Fitting a nanobody to a helical face of a Paenibacillus carrier domain

A helical face that mixes charged and hydrophobic side chains poses a double problem: a binder must cover the nonpolar surface without stranding a charge away from water. The target here, a carrier domain-containing protein from Paenibacillus, offers such a face, with lysines and aspartates lying among isoleucines, a valine and a phenylalanine. Nothing is measured in the laboratory; structures and outcomes alike are computed.

The target sequence is: MDAVNKIADVIVIKVKQLLEFQEDIDLDEDLIALGLNSMDLMALSVDLEDIFNIDFKPEELLFKNFSSIRKLSGLIEKKMNG

The starting nanobody is: QVQLQESGGGLVQAGGSLRLSCAASGSISIFSYLGWYRQAPGKQRELVAVIVNRVTVYADSVKGRFTISRDNAKNTVYLQMDSLRPEDTAVYYCNADLNVNGDDDYWGQGTQVTVSS

Predicted complex (target, then binder):
Amino acid sequence: MDAVNKIADVIVIKVKQLLEFQEDIDLDEDLIALGLNSMDLMALSVDLEDIFNIDFKPEELLFKNFSSIRKLSGLIEKKMNG
Amino acid sequence: QVQLQESGGGLVQAGGSLRLSCAASGSISIFSYLGWYRQAPGKQRELVAVIVNRVTVYADSVKGRFTISRDNAKNTVYLQMDSLRPEDTAVYYCNADLNVNGDDDYWGQGTQVTVSS
Repeated sequence: MDAVNKIADVIVIKVKQLLEFQEDIDLDEDLIALGLNSMDLMALSVDLEDIFNIDFKPEELLFKNFSSIRKLSGLIEKKMNG
Repeated sequence: QVQLQESGGGLVQAGGSLRLSCAASGSISIFSYLGWYRQAPGKQRELVAVIVNRVTVYADSVKGRFTISRDNAKNTVYLQMDSLRPEDTAVYYCNADLNVNGDDDYWGQGTQVTVSS
């Protein structure tokens, strides 16, 4: 069984639900280009804080951190481990 | 080292129900991530349902039809599958991870679910 990126898997589900997007999303896909806006970013951040039991700092709520599954997964992983 | 053993798979007609069980050889209360994945022939493995830090998350394709639950006293995770469709046909795998990061995870051997039309 290949290694599974569990944080990314959960994020993909939430992003698909939020954007009503049905196709697979690659880790490096540009979520802004797929339609993620500032309201989506805020909604997603609240969901992910609840799911992963973390608190985003205001300076972390930036499009650059939410622009791909890979970037957002990395931020969450650091907050869960830090 | 925790061992996970799935059971409850089988052949079922579309519209039917199955309940999968995943029995752990040790305490499941220590895991931050307890879930079910599935893999159909020729497809990549996909997340079906998971309990992450007490929050349940479902793939859209199964939301409203499948229910994940846990019984810490029995060290068992369940997947209740209702309104089954042929596209739910897959090998279903139980997964547990201590830290959600994939480094300390455990997998069962899988159980086949086949839904006939």

Residues are numbered sequentially along each chain, not by an antibody convention. At the outset, the binder's Tyr33, Asn95, Asp97 and Asp105 surround target Lys6, while its CDR2 loop lies against target Ile51. Every swap is made in the binder, and each design is compared with the best so far, called the working design.

Following a swap to valine in place of Ala59, in CDR2, predicted binding is unaltered. Valine packs against target Ile13, which alanine only grazes, but binder Tyr37 and Leu47 lose their contacts with target Asp9. Gain and loss may cancel, and alanine stays.

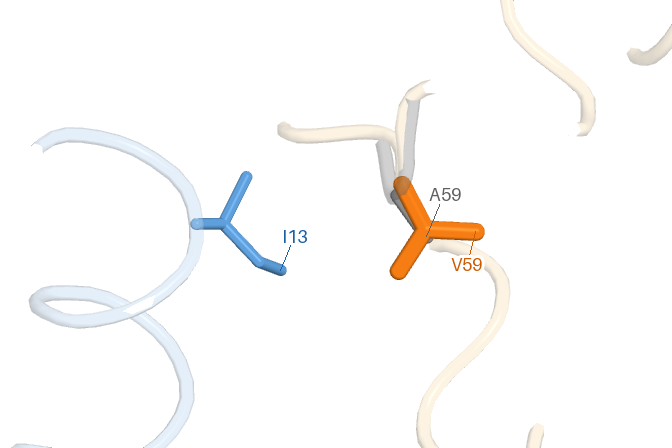
Valine in place of Ala59 near target Ile13, with the old side chain gray, the new one orange and target residues blue. The close-ups each come from a single predicted structure, whose polar contacts are dashed; a bond that most other predictions lack is treated as absent in the text.

When alanine goes in place of Asp105, in CDR3, predicted affinity falls. Aspartate packs against target Lys6 and forms a salt bridge with it, whereas a methyl group hardly reaches it. Binder Asn95 also loses its hydrogen bond to that lysine, so the likely cost is a charge left with fewer partners.

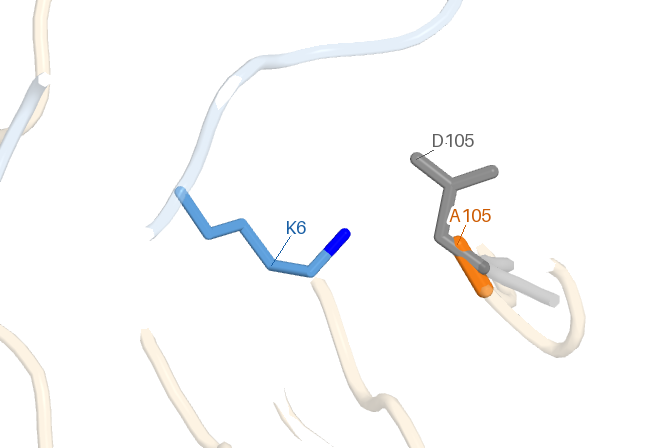
Alanine in place of Asp105, with target Lys6.

With leucine in place of Val55, tryptophan in place of Val57 and methionine in place of Ala59, modelled binding deteriorates sharply. The two valines had covered target Ile13, Asp50 and Ile51. The enlarged CDR2 cannot be placed reliably on the target, so crowding is only a guess, and no single swap can be blamed.

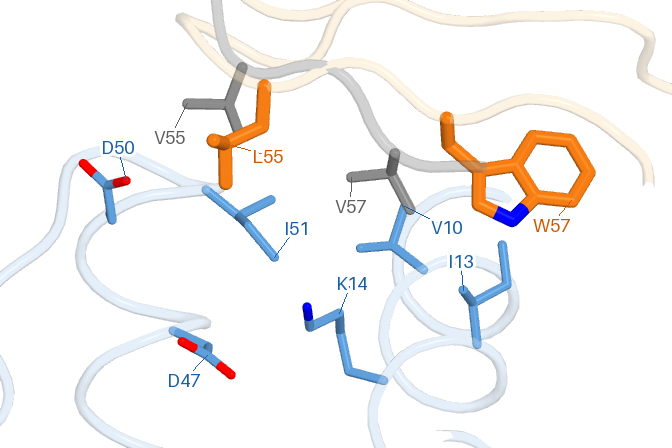
Tryptophan in place of Val57 and leucine in place of Val55, with target Val10, Ile13, Lys14, Asp47, Asp50 and Ile51.

Under a swap to tryptophan in place of Asn53, in CDR2, the predicted interface becomes weaker. Asparagine hydrogen-bonds to the backbone of target Ile51; tryptophan packs on target Phe52 instead, and binder Trp107 leaves target Met1. The aromatic contact apparently fails to repay those losses.

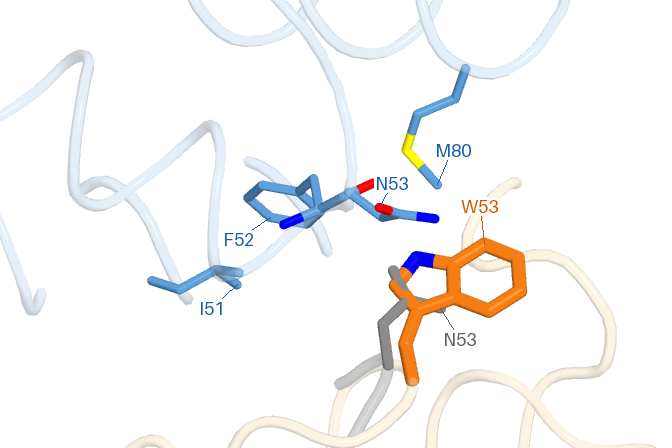
Tryptophan in place of binder Asn53, with target Ile51, Phe52, Asn53 and Met80.

For the design with valine in place of Tyr33, asparagine in place of Asp97 and serine in place of Gly102, we expect much weaker binding. Valine, in CDR1, still packs on target Lys6, and binder Tyr37 joins it. In CDR3, however, the salt bridge from position 97 to that lysine becomes a hydrogen bond, and serine loses glycine's faint contact. The missing charge is a plausible cause, though the swaps are not separated.

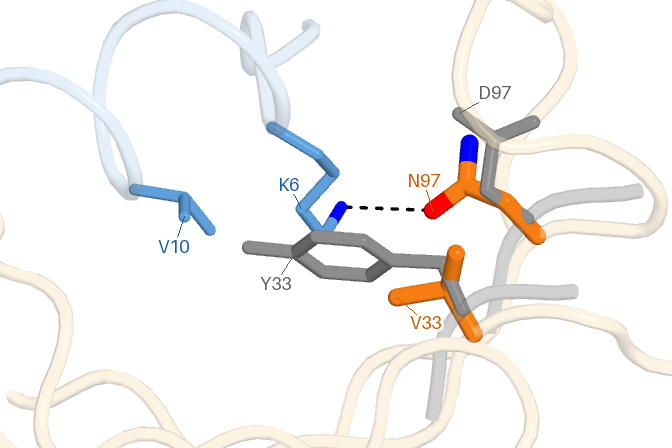
Asparagine in place of Asp97 and valine in place of Tyr33, with target Lys6 and Val10.

Tryptophan in place of Tyr33, on its own, shifts predicted binding favorably. Tyrosine packs only on target Lys6, while the broader indole also reaches Val10, one helical turn along. This added nonpolar cover seems to outweigh a lost contact between binder Val52 and target Phe52. Trp33 enters the working design.

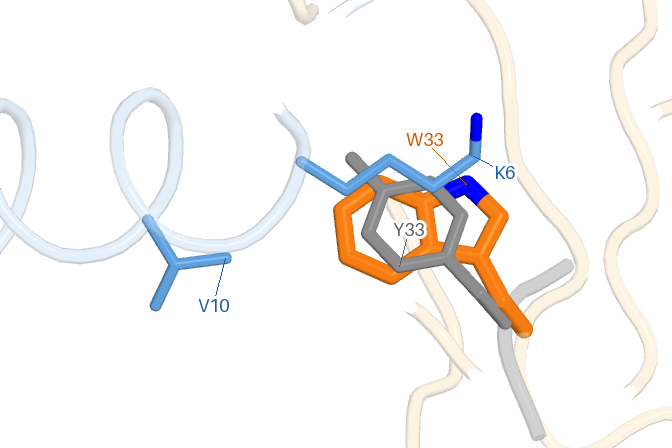
Tryptophan in place of Tyr33, with target Lys6 and Val10.

Following a swap to aspartate in place of Asn95, in CDR3, predicted binding is enhanced. Asparagine by now scarcely meets target Lys6, whereas aspartate, nearly the same shape but charged, forms a third salt bridge to it and probably accounts for the gain. Binder Asp97 packs less against the lysine, and binder Val52 regains target Phe52. Asp95 is carried forward.

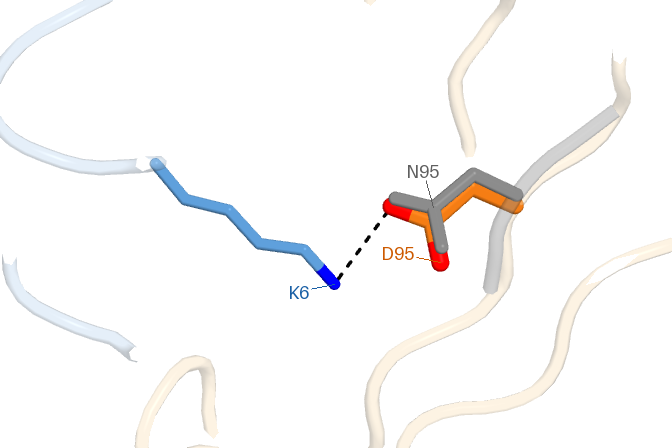
Aspartate in place of Asn95, with target Lys6.

When leucine goes in place of Tyr58, in CDR2, predicted affinity holds. Both residues merely brush target Ile13 and Gln17, so there seems little to gain or lose. Tyrosine is retained.

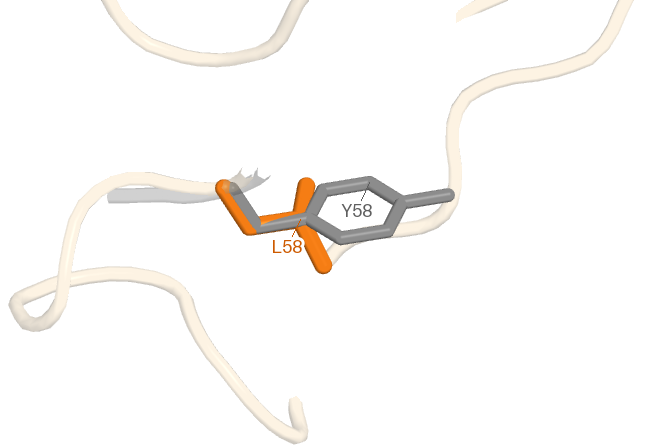
Leucine in place of Tyr58, with no target residue close enough to be drawn.

With threonine in place of Val55, modelled binding remains comparable. Threonine keeps valine's packing on target Ile51 and trades packing on Asp50 for a hydrogen bond. That bond may only replace one to water, and valine stays.

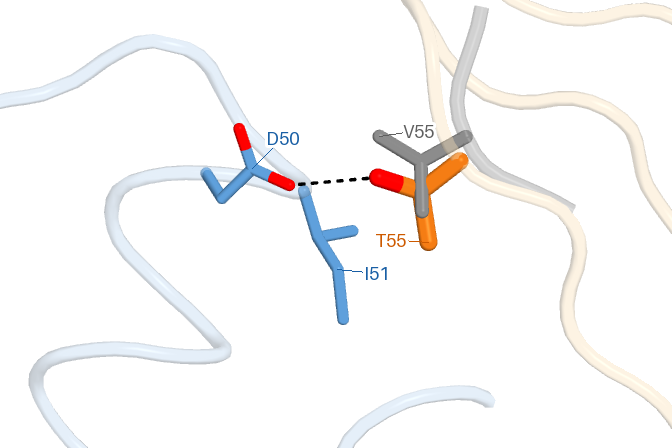
Threonine in place of Val55, with target Asp50 and Ile51.

Under serine in place of Val55, threonine in place of Asn99 and arginine in place of Asn101, the predicted interface is neither stronger nor weaker. Serine likewise bonds to target Asp50 and packs on Ile51. In CDR3, position 99 still only skims target Met80, while arginine packs on target Ala3, which asparagine grazes. Binder Asp97 regains its packing on target Lys6, but none of the swaps is adopted.

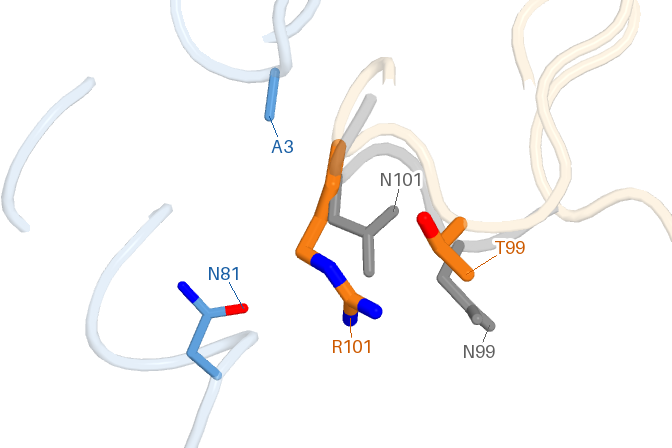
Arginine in place of Asn101 and threonine in place of Asn99, with target Ala3 and Asn81.

For the design with tyrosine in place of Val52, aspartate in place of Asn53 and aspartate in place of Gly102, we expect weaker binding. Tyrosine keeps valine's contacts with target Ile51 and Phe52, and position 102 stays peripheral. Asp53, lacking the amide's hydrogen-bond donor, loses the link to the target's Ile51 backbone. CDR3 gains some packing, but binder Val55 and Asp60 release target Asp50 and Gln17. The result again suggests that the backbone bond matters, without isolating it.

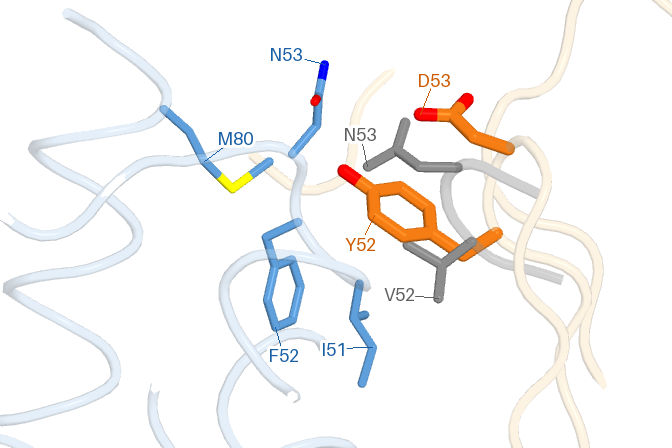
Tyrosine in place of Val52 and aspartate in place of binder Asn53, with target Ile51, Phe52, Asn53 and Met80.

Alanine in place of Ser32, glycine in place of Arg54 and leucine in place of Asn101 together shift predicted binding favorably. Positions 32 and 54, in CDR1 and CDR2, make no lasting target contact before or after. Leucine exchanges faint contacts with target Ala3 and Asn81 for packing on Met80, a natural hydrophobic partner. Binder Asp97 again packs on target Lys6, while contacts with target Phe52 and Met1 are lost from binder Val52 and Trp107. Leucine offers the most visible explanation, but the other swaps may act through loop shape. All three join the working design.

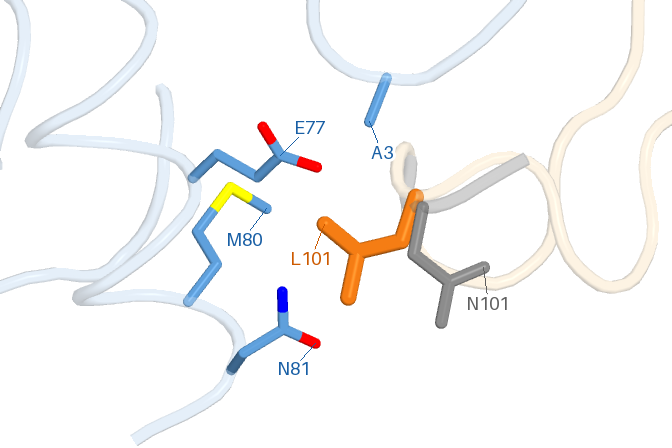
Leucine in place of Asn101, with target Ala3, Glu77, Met80 and Asn81.

Following swaps to phenylalanine in place of Trp33, threonine in place of Asp97 and arginine in place of Asn99, predicted binding is greatly reduced. Phenylalanine keeps target Lys6 but misses Val10, threonine gives up the salt bridge to Lys6, and arginine loses a slight touch on target Met80. New packing by binder Val52 and Val100 evidently does not compensate. The first two losses probably matter, in unknown proportion.

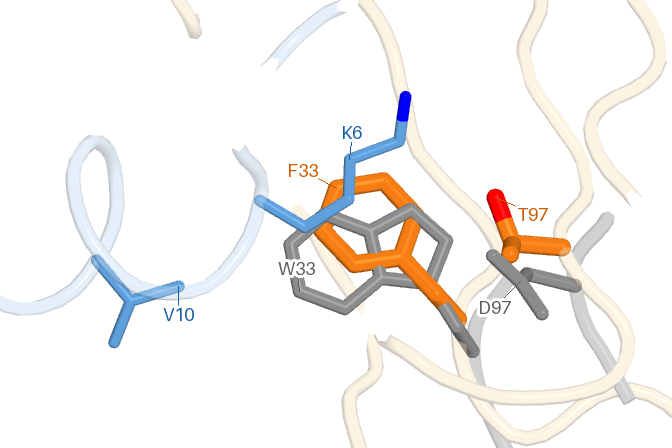
Phenylalanine in place of Trp33 and threonine in place of Asp97, with target Lys6 and Val10.

When tryptophan goes in place of Leu101, predicted affinity falls. It keeps leucine's packing on target Met80 and adds Ala3 and Asn81, so the contacts do not explain the decline. Touching more of the target does not guarantee a better fit.

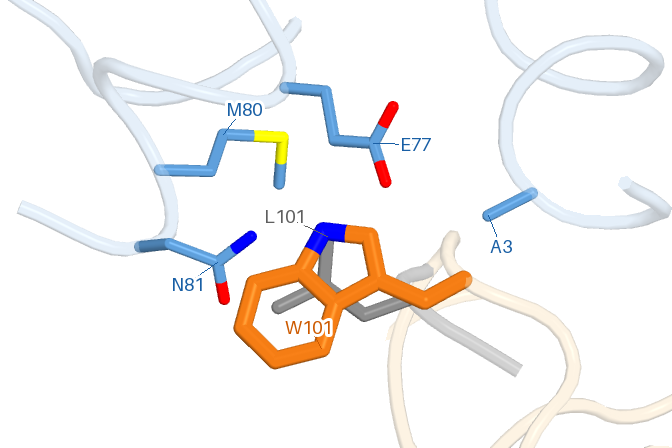
Tryptophan in place of Leu101, with target Ala3, Glu77, Met80 and Asn81.

With histidine in place of Asp105, modelled binding deteriorates. The mostly neutral ring hardly meets target Lys6, and the salt bridges from both position 105 and binder Asp95 disappear. As with alanine, removing this carboxylate seems to unsettle its neighbor too.

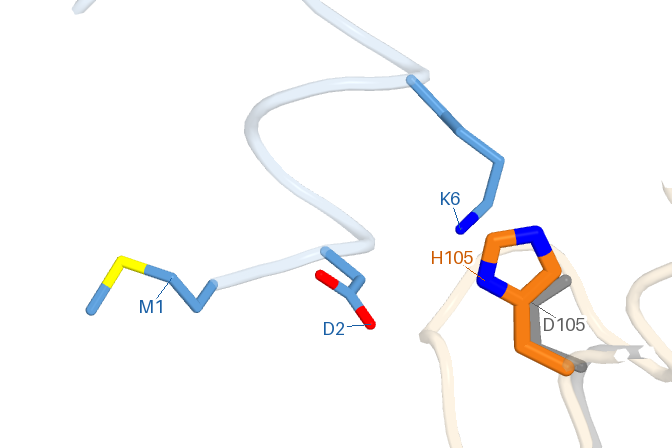
Histidine in place of Asp105, with target Met1, Asp2 and Lys6.

Under phenylalanine in place of Val55, the predicted interface is about as strong as before. The ring packs on target Asp50 and Ile51 just as valine does, suggesting an edge position with room to spare. Valine remains.

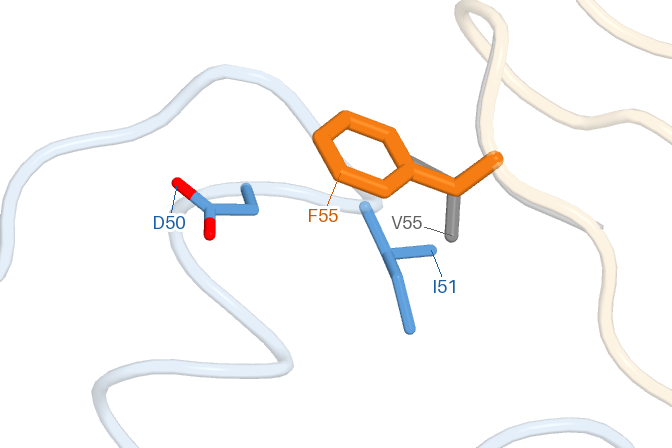
Phenylalanine in place of Val55, with target Asp50 and Ile51.

For the design with glutamine in place of Trp33, we expect far weaker binding. The flexible, polar side chain loses target Val10 and only grazes Lys6. Binder Tyr37, Val55 and Asp60 also lose contacts with target Asp9, Asp50 and Gln17, respectively, which suggests that the indole helps seat the whole interface.

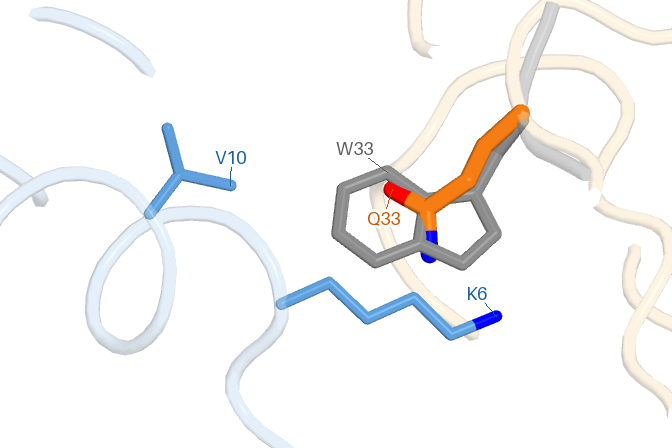
Glutamine in place of Trp33, with target Lys6 and Val10.

The best design overall carries Ala32, Trp33, Gly54, Asp95 and Leu101. It has a confidently modelled interface and is predicted to bind far better than the starting nanobody.

Its sequence is: QVQLQESGGGLVQAGGSLRLSCAASGSISIFAWLGWYRQAPGKQRELVAVIVNGVTVYADSVKGRFTISRDNAKNTVYLQMDSLRPEDTAVYYCDADLNVLGDDDYWGQGTQVTVSS

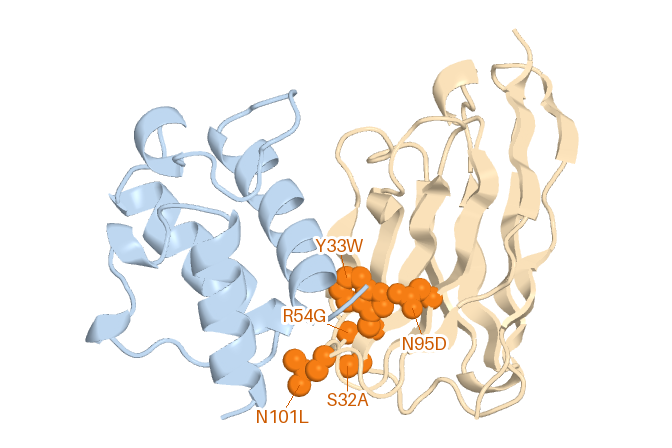
The final complex, with the target pale blue, the binder pale orange and side chains that differ from the start as orange spheres.

The predictions favor a binder organized around target Lys6, with aspartates at 95, 97 and 105 pairing with its charge and tryptophan at 33 covering both it and target Val10. They favor asparagine at binder position 53 for the target's Ile51 backbone, and leucine over tryptophan at 101, beside target Met80. The binder's Leu47 and valines 52, 55, 57 and 100 cover the target's Ile13, Ile51, Phe52 and Met80, while its Tyr37 and Asp60 hydrogen-bond to target Asp9 and Gln17. Binder positions 55, 58 and 59 tolerate some variation. The changes to avoid, on these predictions, are removing a carboxylate near target Lys6, shrinking the side chain at 33, giving up the backbone hydrogen bond, and enlarging several CDR2 residues at once.